The target is a bacterial host attachment protein.

Target sequence: MSRNVGLWIDHKKANIVFVMDKKVEQKLIKSNVEKQLGRFDGIRSTSPYESHLVPADDRQERDFQGHLDIYYDEVISCIHDAESILIFGPGEAKDQLRKRLEKDKLGGLVVNIETVDKMTDRQIAAKVQQYFKKI

Starting minibinder sequence: DVERFLDELEREFRAGRMSPEKFRRKVERFVRRMRRQPPKSGRRSREYREQLIFFLEGAKEYYEYRIRKSGLSGREFIRRMKRQYRYIRRHYEQ

Here is the predicted structure of the unmutated complex.
Amino acid sequence: MSRNVGLWIDHKKANIVFVMDKKVEQKLIKSNVEKQLGRFDGIRSTSPYESHLVPADDRQERDFQGHLDIYYDEVISCIHDAESILIFGPGEAKDQLRKRLEKDKLGGLVVNIETVDKMTDRQIAAKVQQYFKKI
Amino acid sequence: DVERFLDELEREFRAGRMSPEKFRRKVERFVRRMRRQPPKSGRRSREYREQLIFFLEGAKEYYEYRIRKSGLSGREFIRRMKRQYRYIRRHYEQ
Repeated sequence: MSRNVGLWIDHKKANIVFVMDKKVEQKLIKSNVEKQLGRFDGIRSTSPYESHLVPADDRQERDFQGHLDIYYDEVISCIHDAESILIFGPGEAKDQLRKRLEKDKLGGLVVNIETVDKMTDRQIAAKVQQYFKKI
Repeated sequence: DVERFLDELEREFRAGRMSPEKFRRKVERFVRRMRRQPPKSGRRSREYREQLIFFLEGAKEYYEYRIRKSGLSGREFIRRMKRQYRYIRRHYEQ
């Protein structure tokens, strides 16, 4: 049986709700990206020698993007077989996930993308069930 | 208008007359017509048009992928696409 999926997503976690005819399941995927916001290899750029090339900043950005890619891969592995995908969340993660889906030729699964603030797990499940209720 | 377009596509899918290349061409032509329409007034109407265009653009890439990867029939593909359209429409009708 095909299933529809909706998810709340930011850079810290993805709360995924799977909707089938009469069954709803919910899954949480956590990112490791946010735990290392305090990595300060770029602090060395405050040394007496100004560096207009700041390798630590570039490395930190590459590390951040690498962790996000892993995180999005995990999310996509759970939702790529859905019939339809609803994406919502407060920031850039929803847009970045959408772009990843487009790159994988899965953009056609996305029925809407919406900016929302923080939501409880219950609110997230309710929003997805309401969106995909039978027409 | 999108509904009429999808109904026309469904007839061709049911008749077995839809290749991935033909589907892509038809969608591209339809999207070009949508883009030539005057800009919508009102934020919600503009968002709806943008979502429909995004949906259609994604669908043209998705059809070839799905047939190749999953063996999804053309009839089932268009059936799903019409359901997706109805979800989008209902969301913006409120």

All structures and effects described here are predictions from a model, and none has been checked in the laboratory.

What happens when Arg90His is made in the binder's fourth helix? The substitution is predicted to be harmful, and the starting sequence remains the working design. Arg90 lies along the target's Lys133 and hydrogen bonds to the backbone of Tyr131 and Lys133. Histidine gives this up and rests against the target's Ile135. Its short ring probably cannot reach the backbone groups available to arginine's long, flexible side chain.

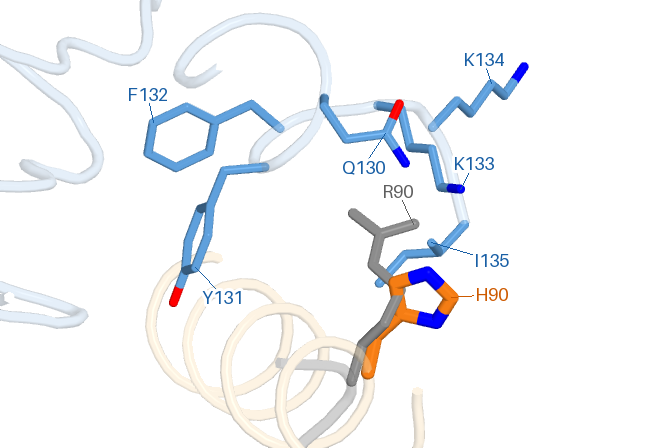
Arg90His beside target residues Gln130 to Ile135, with the old side chain in gray, the new one in orange and the target in blue. Here and below, any dashes link polar atoms that lie close in one sampled model; only those that persist from model to model count as bonds in the text.

How does Tyr87His, one turn earlier in that helix, fare? Its predicted effect is negative, so Tyr87 stays. The tyrosine nestles among the target's Tyr131, Phe132 and Ile135 and hydrogen bonds to Asn4. Histidine keeps the aromatic neighbors but loses Asn4 and Ile135, suggesting that the site suits a longer ring with a polar tip. Elsewhere, the salt bridge from binder Glu61 to target Lys105 also disappears.

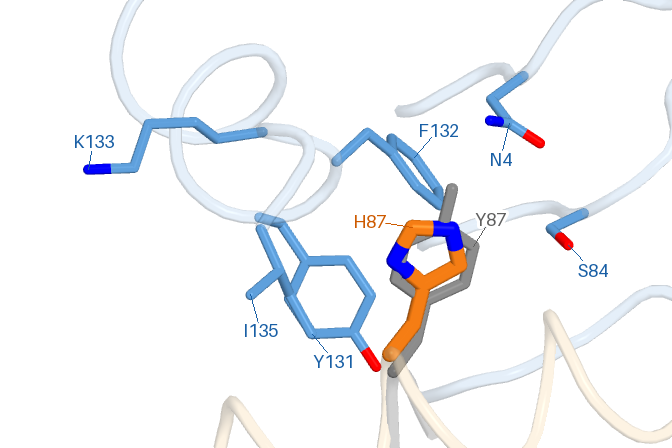
Tyr87His with the target's Asn4, Tyr131, Phe132 and Ile135.

What about a nonpolar side chain at binder position 90, as in Arg90Val? This variant is predicted to be harmful and is dropped. Valine only grazes the target's Ile135, and its side chain cannot replace arginine's hydrogen bonds to the target backbone. Together with the histidine result, this suggests that the position needs both reach and hydrogen bond donors.

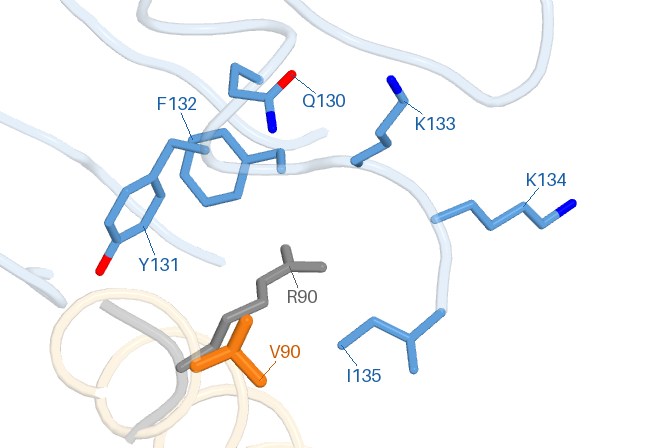
Arg90Val near the target's Tyr131, Lys133 and Ile135.

What does Gly58Ala do in the binder's third helix? The predicted effect is strongly negative, and glycine is retained. Gly58 sits in light contact with the target's Gly107 and Gly108. With alanine, the model cannot place the binder on the target with confidence, so the new contacts are unknown. A likely explanation is that the backbones approach too closely here to admit even a methyl group.

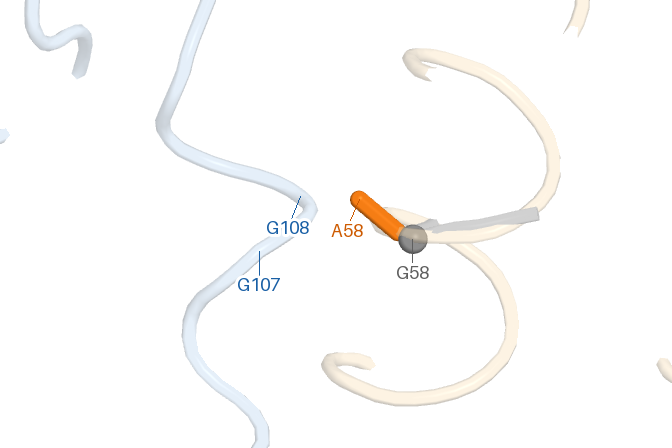
Gly58Ala overlaid on the working design's pose, next to the target's Gly107 and Gly108.

How does the design respond to Arg80Ile in the fourth helix? The substitution is predicted to be helpful, and the variant becomes the working design. Both side chains lie against the target's Glu83, and the arginine has no salt bridge there to lose. New hydrogen bonds appear elsewhere, from binder Gln84 to target Ser84 and between the backbones of binder Gly58 and target Gly108. The compact isoleucine may let the helices settle more closely, though its own contact does not explain the gain.

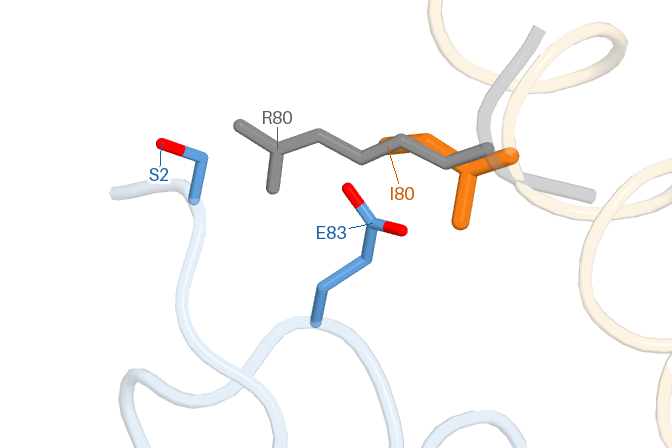
Arg80Ile with the target's Ser2 and Glu83.

What comes of combining Gln51Pro, Phe54Met and Tyr62Lys in the third helix? Together they are predicted to be very harmful, and none is kept. Position 51 loses its contact with the target's Asn112, and position 54 keeps Arg98 but loses Val110. Tyr62 covers the target's Leu106, Gly108 and Leu109, whereas lysine meets only Gly108. Removing aromatic rings from hydrophobic surfaces is plausibly costly, and proline can distort a helix, but the blame cannot be assigned to any one substitution.

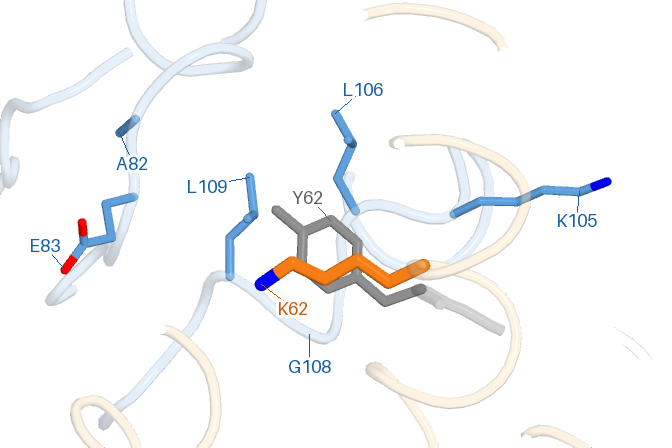
Tyr62Lys beside the target's Leu106, Gly108 and Leu109.

What is the effect of Ala59Gln, also in the third helix? It is predicted to be positive, and Gln59 joins the working design. Alanine just brushes the target's Gly108, while glutamine reaches it with a hydrogen bond to the backbone. A somewhat larger, polar side chain seems to suit this exposed stretch of main chain. The gain comes even though binder Phe54 loses contact with target Val110.

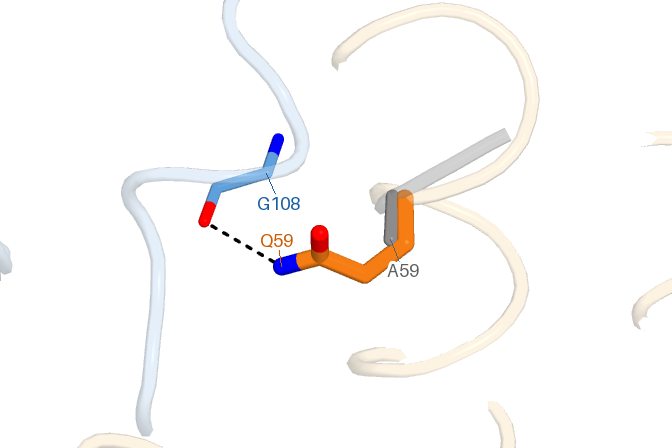
Ala59Gln next to the target's Gly108.

How do Tyr65Phe in the third helix and Arg86Gln and His91Asn in the fourth perform together? The combination is predicted to be harmful and is set aside. Position 65 still contacts the target's Lys105 and Leu106, position 86 still meets Ile135, and position 91 stays against Tyr131. The visible loss is the hydrogen bond from binder His91 to target Glu114. That may contribute, but this variant does not separate the three substitutions.

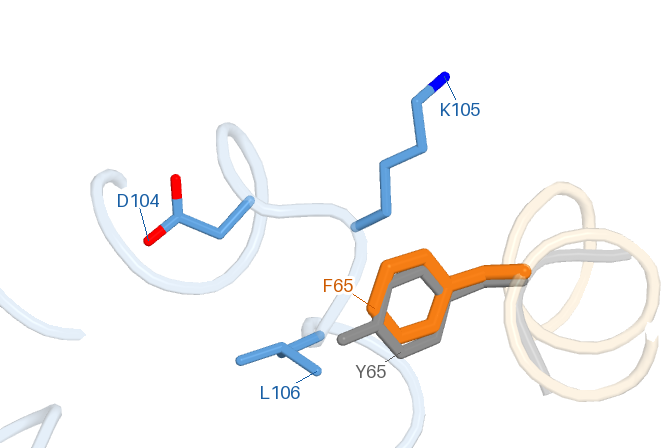
Tyr65Phe with the target's Asp104, Lys105 and Leu106.

What if Ile80Arg restores the binder's original residue in the present working design? The predicted effect is negative, so isoleucine stays. Either side chain leans on the target's Glu83, and the contacts offer no clear reason for the difference. Still, the result agrees with the forward substitution: a nearby acidic residue does not by itself make arginine the favored choice.

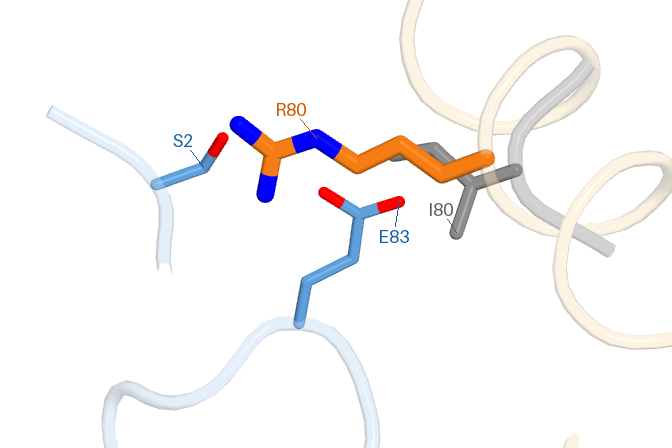
Ile80Arg with the target's Ser2 and Glu83.

Where does Gly58Arg leave the binder? It is predicted to be highly harmful and is discarded. Arginine presses against the target's Gly107, and the backbone hydrogen bond to Gly108 is lost. Further along the helix, binder Tyr62 shifts from the target's Leu106 and Leu109 to Lys105 and Gly107, and binder Tyr65 also loses Leu106. Read alongside the alanine variant, this suggests that a side chain at 58 pushes the helix out of position.

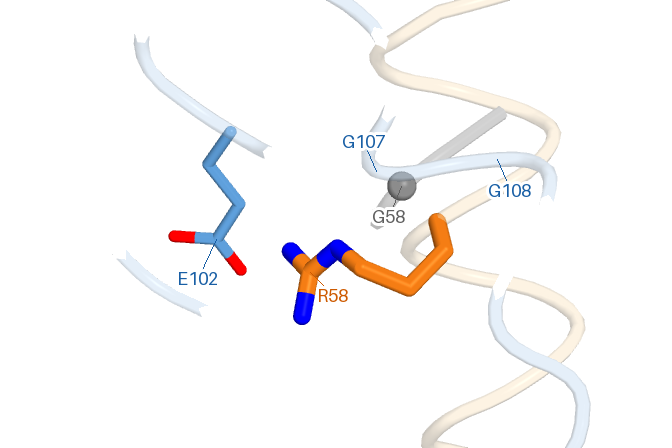
Gly58Arg near the target's Glu102, Gly107 and Gly108.

What does Phe55Met change in the third helix? Its predicted effect is negative, and the working design is unaltered. Phe55 makes only a glancing contact with the target's Val110, and methionine has no lasting contact at all, although binder Phe54 regains Val110. These small shifts say little about the cause. A rigid aromatic ring may support the edge of the interface, or the binder's own fold, better than a flexible chain.

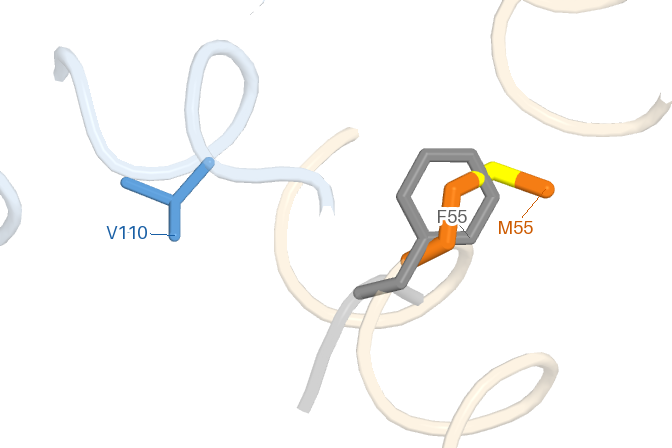
Phe55Met beside the target's Val110.

And Tyr65Pro, later in the same helix? This substitution is predicted to be harmful and is not adopted. Tyrosine spans the target's Lys105 and Leu106, while proline retains only Lys105. Proline also lacks the backbone NH that a helix uses for hydrogen bonding, so lost hydrophobic contact and local strain may both matter.

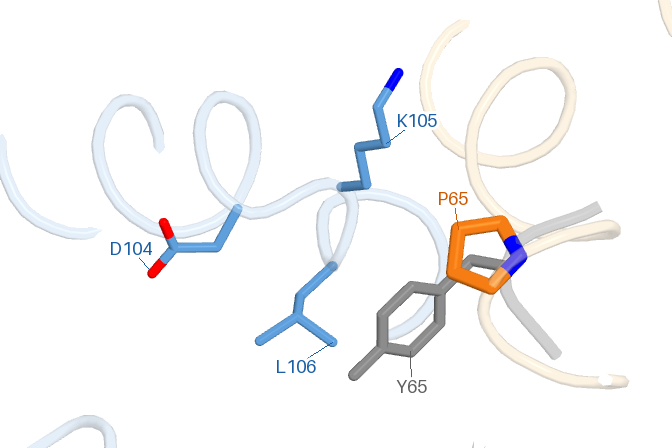
Tyr65Pro with the target's Asp104, Lys105 and Leu106.

What follows from making Ile80Val, Arg90Asp and His91Ala together in the fourth helix? The predicted effect is negative, and all three are left behind. Valine keeps the target's Glu83, and alanine keeps Tyr131 but loses the hydrogen bond to Glu114. Aspartate makes no stable contact, forfeiting arginine's bonds to the backbone of the target's Tyr131, Lys133 and Lys134. Binder Gln84 also loses target Ser84, and binder Arg86 loses Ile135. The result fits the other replacements of Arg90, though the remaining substitutions may share responsibility.

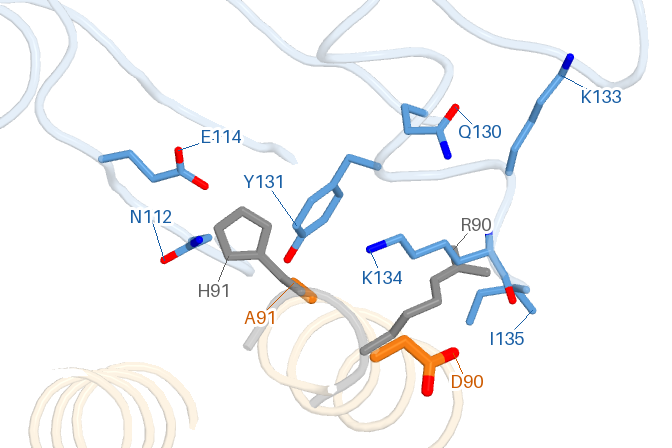
Arg90Asp and His91Ala near the target's Glu114, Tyr131, Lys133 and Lys134.

How does the binder fare with Phe54Leu and Phe55Trp in the third helix, plus Ser70Gly in a loop? The set is predicted to be helpful, and all three enter the working design. Phe54 lies against the target's Arg98, with a backbone hydrogen bond to it, whereas leucine only skims Arg98 and Ile113. Trp55 lightly contacts the target's Gly108 as well as Val110, and position 70 has no persistent target contact in either form. Binder His91 switches its hydrogen bond from target Glu114 to Asn112. These contacts do not account for the gain, and no single substitution can be credited.

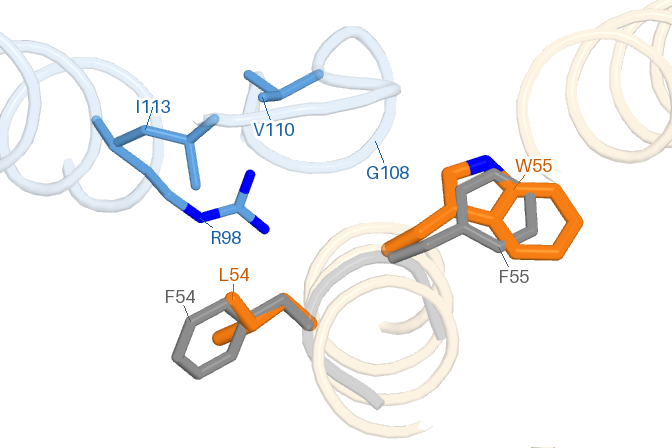
Phe54Leu and Phe55Trp with the target's Arg98, Gly108, Val110 and Ile113.

What is the result of Leu54Tyr and Glu61Lys in the third helix with Tyr92Phe in the fourth? The combination is predicted to be harmless but brings no clear benefit, so it is not carried forward. Tyr54 contacts the target's Arg98, Glu102 and Val110 and hydrogen bonds to Glu102. Position 61 stays against target Lys105 despite the charge reversal, while Phe92 lacks tyrosine's hydrogen bond to Asn112. Binder Gln51 moves from the target's Asn112 and Ile113 to Val110 and Val111, and binder Gly58 loses its bond to Gly108. Gains and losses may simply cancel.

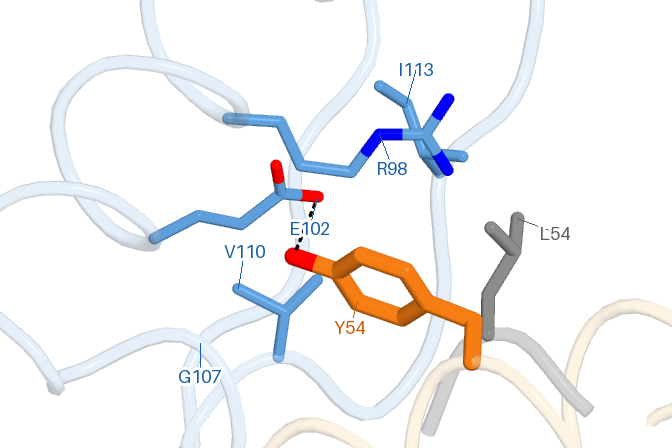
Leu54Tyr with the target's Arg98, Glu102 and Val110.

What does Gln59Thr do in the third helix? The predicted effect is about neutral, and the working design keeps glutamine. Threonine only brushes the target's Gly108 and makes no hydrogen bond to its backbone. That bond therefore seems dispensable, and the earlier gain over alanine may owe something to side-chain size or polarity more generally.

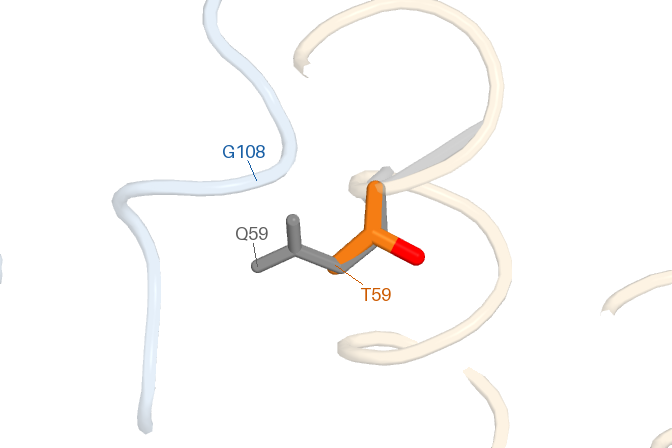
Gln59Thr next to the target's Gly108.

How does Gln84His behave in the fourth helix? It is predicted to be harmless, with no clear advantage, so Gln84 stays. Histidine preserves the hydrogen bonds to the target's Ser84 and Glu83 backbone, as well as the contact with Val111. It loses the bond to target Gly108, and binder Gly58 and Tyr62 lose their contacts with that residue too. Histidine's polar ring apparently does enough of glutamine's job.

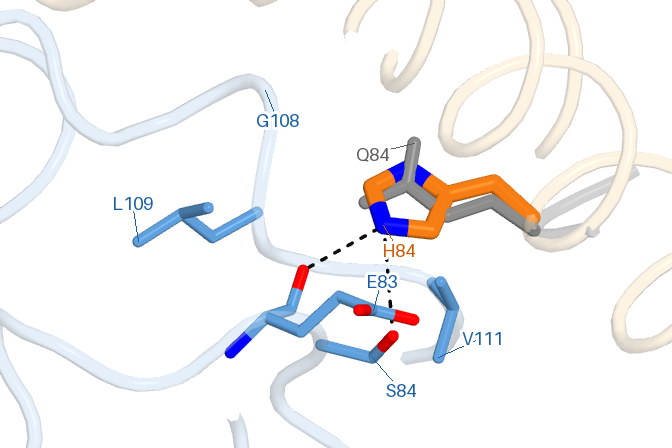
Gln84His among the target's Glu83, Ser84, Gly108 and Val111.

The best design overall carries Phe54Leu, Phe55Trp, Ala59Gln, Ser70Gly and Arg80Ile. It is predicted to be far better than the starting design, and its interface is modelled with confidence.

Final sequence: DVERFLDELEREFRAGRMSPEKFRRKVERFVRRMRRQPPKSGRRSREYREQLILWLEGQKEYYEYRIRKGGLSGREFIRIMKRQYRYIRRHYEQ

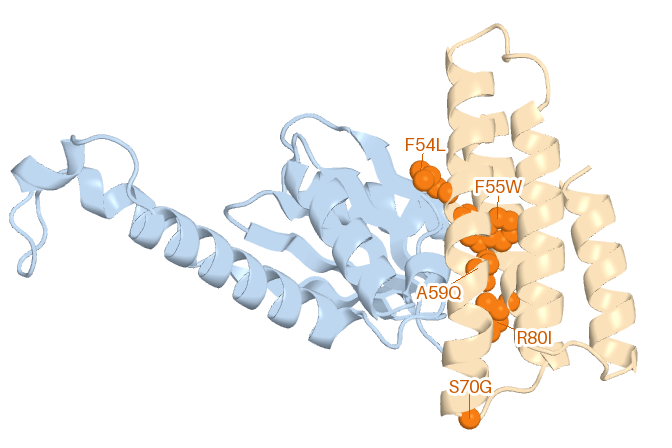
The final complex, with the target in pale blue, the binder in pale orange and the side chains that differ from the start as orange spheres.

Against this target, the predictions favor a binder whose third helix lies close against target residues Lys105 to Leu109. Glycine at binder position 58 is the clearest requirement, with aromatic residues at 62 and 65 covering the neighboring target leucines. Position 59 accepts glutamine or threonine, and Leu54 with Trp55 is favored as part of a set that includes Gly70.

In the fourth helix, the predictions favor Tyr87 among the target's Asn4, Tyr131, Phe132 and Ile135, and Arg90 reaching the backbone of Tyr131 and Lys133. Position 80 prefers isoleucine to arginine, while 84 accepts glutamine or histidine as a partner for the target's Glu83 and Ser84. Binder Arg83 forms a salt bridge to target Glu83, and His91 and Tyr92 hydrogen bond to target Asn112, though none of these is varied alone. The changes to avoid, by these predictions, are adding a side chain at 58, shortening 87 or 90, and placing methionine at 55 or proline in the third helix.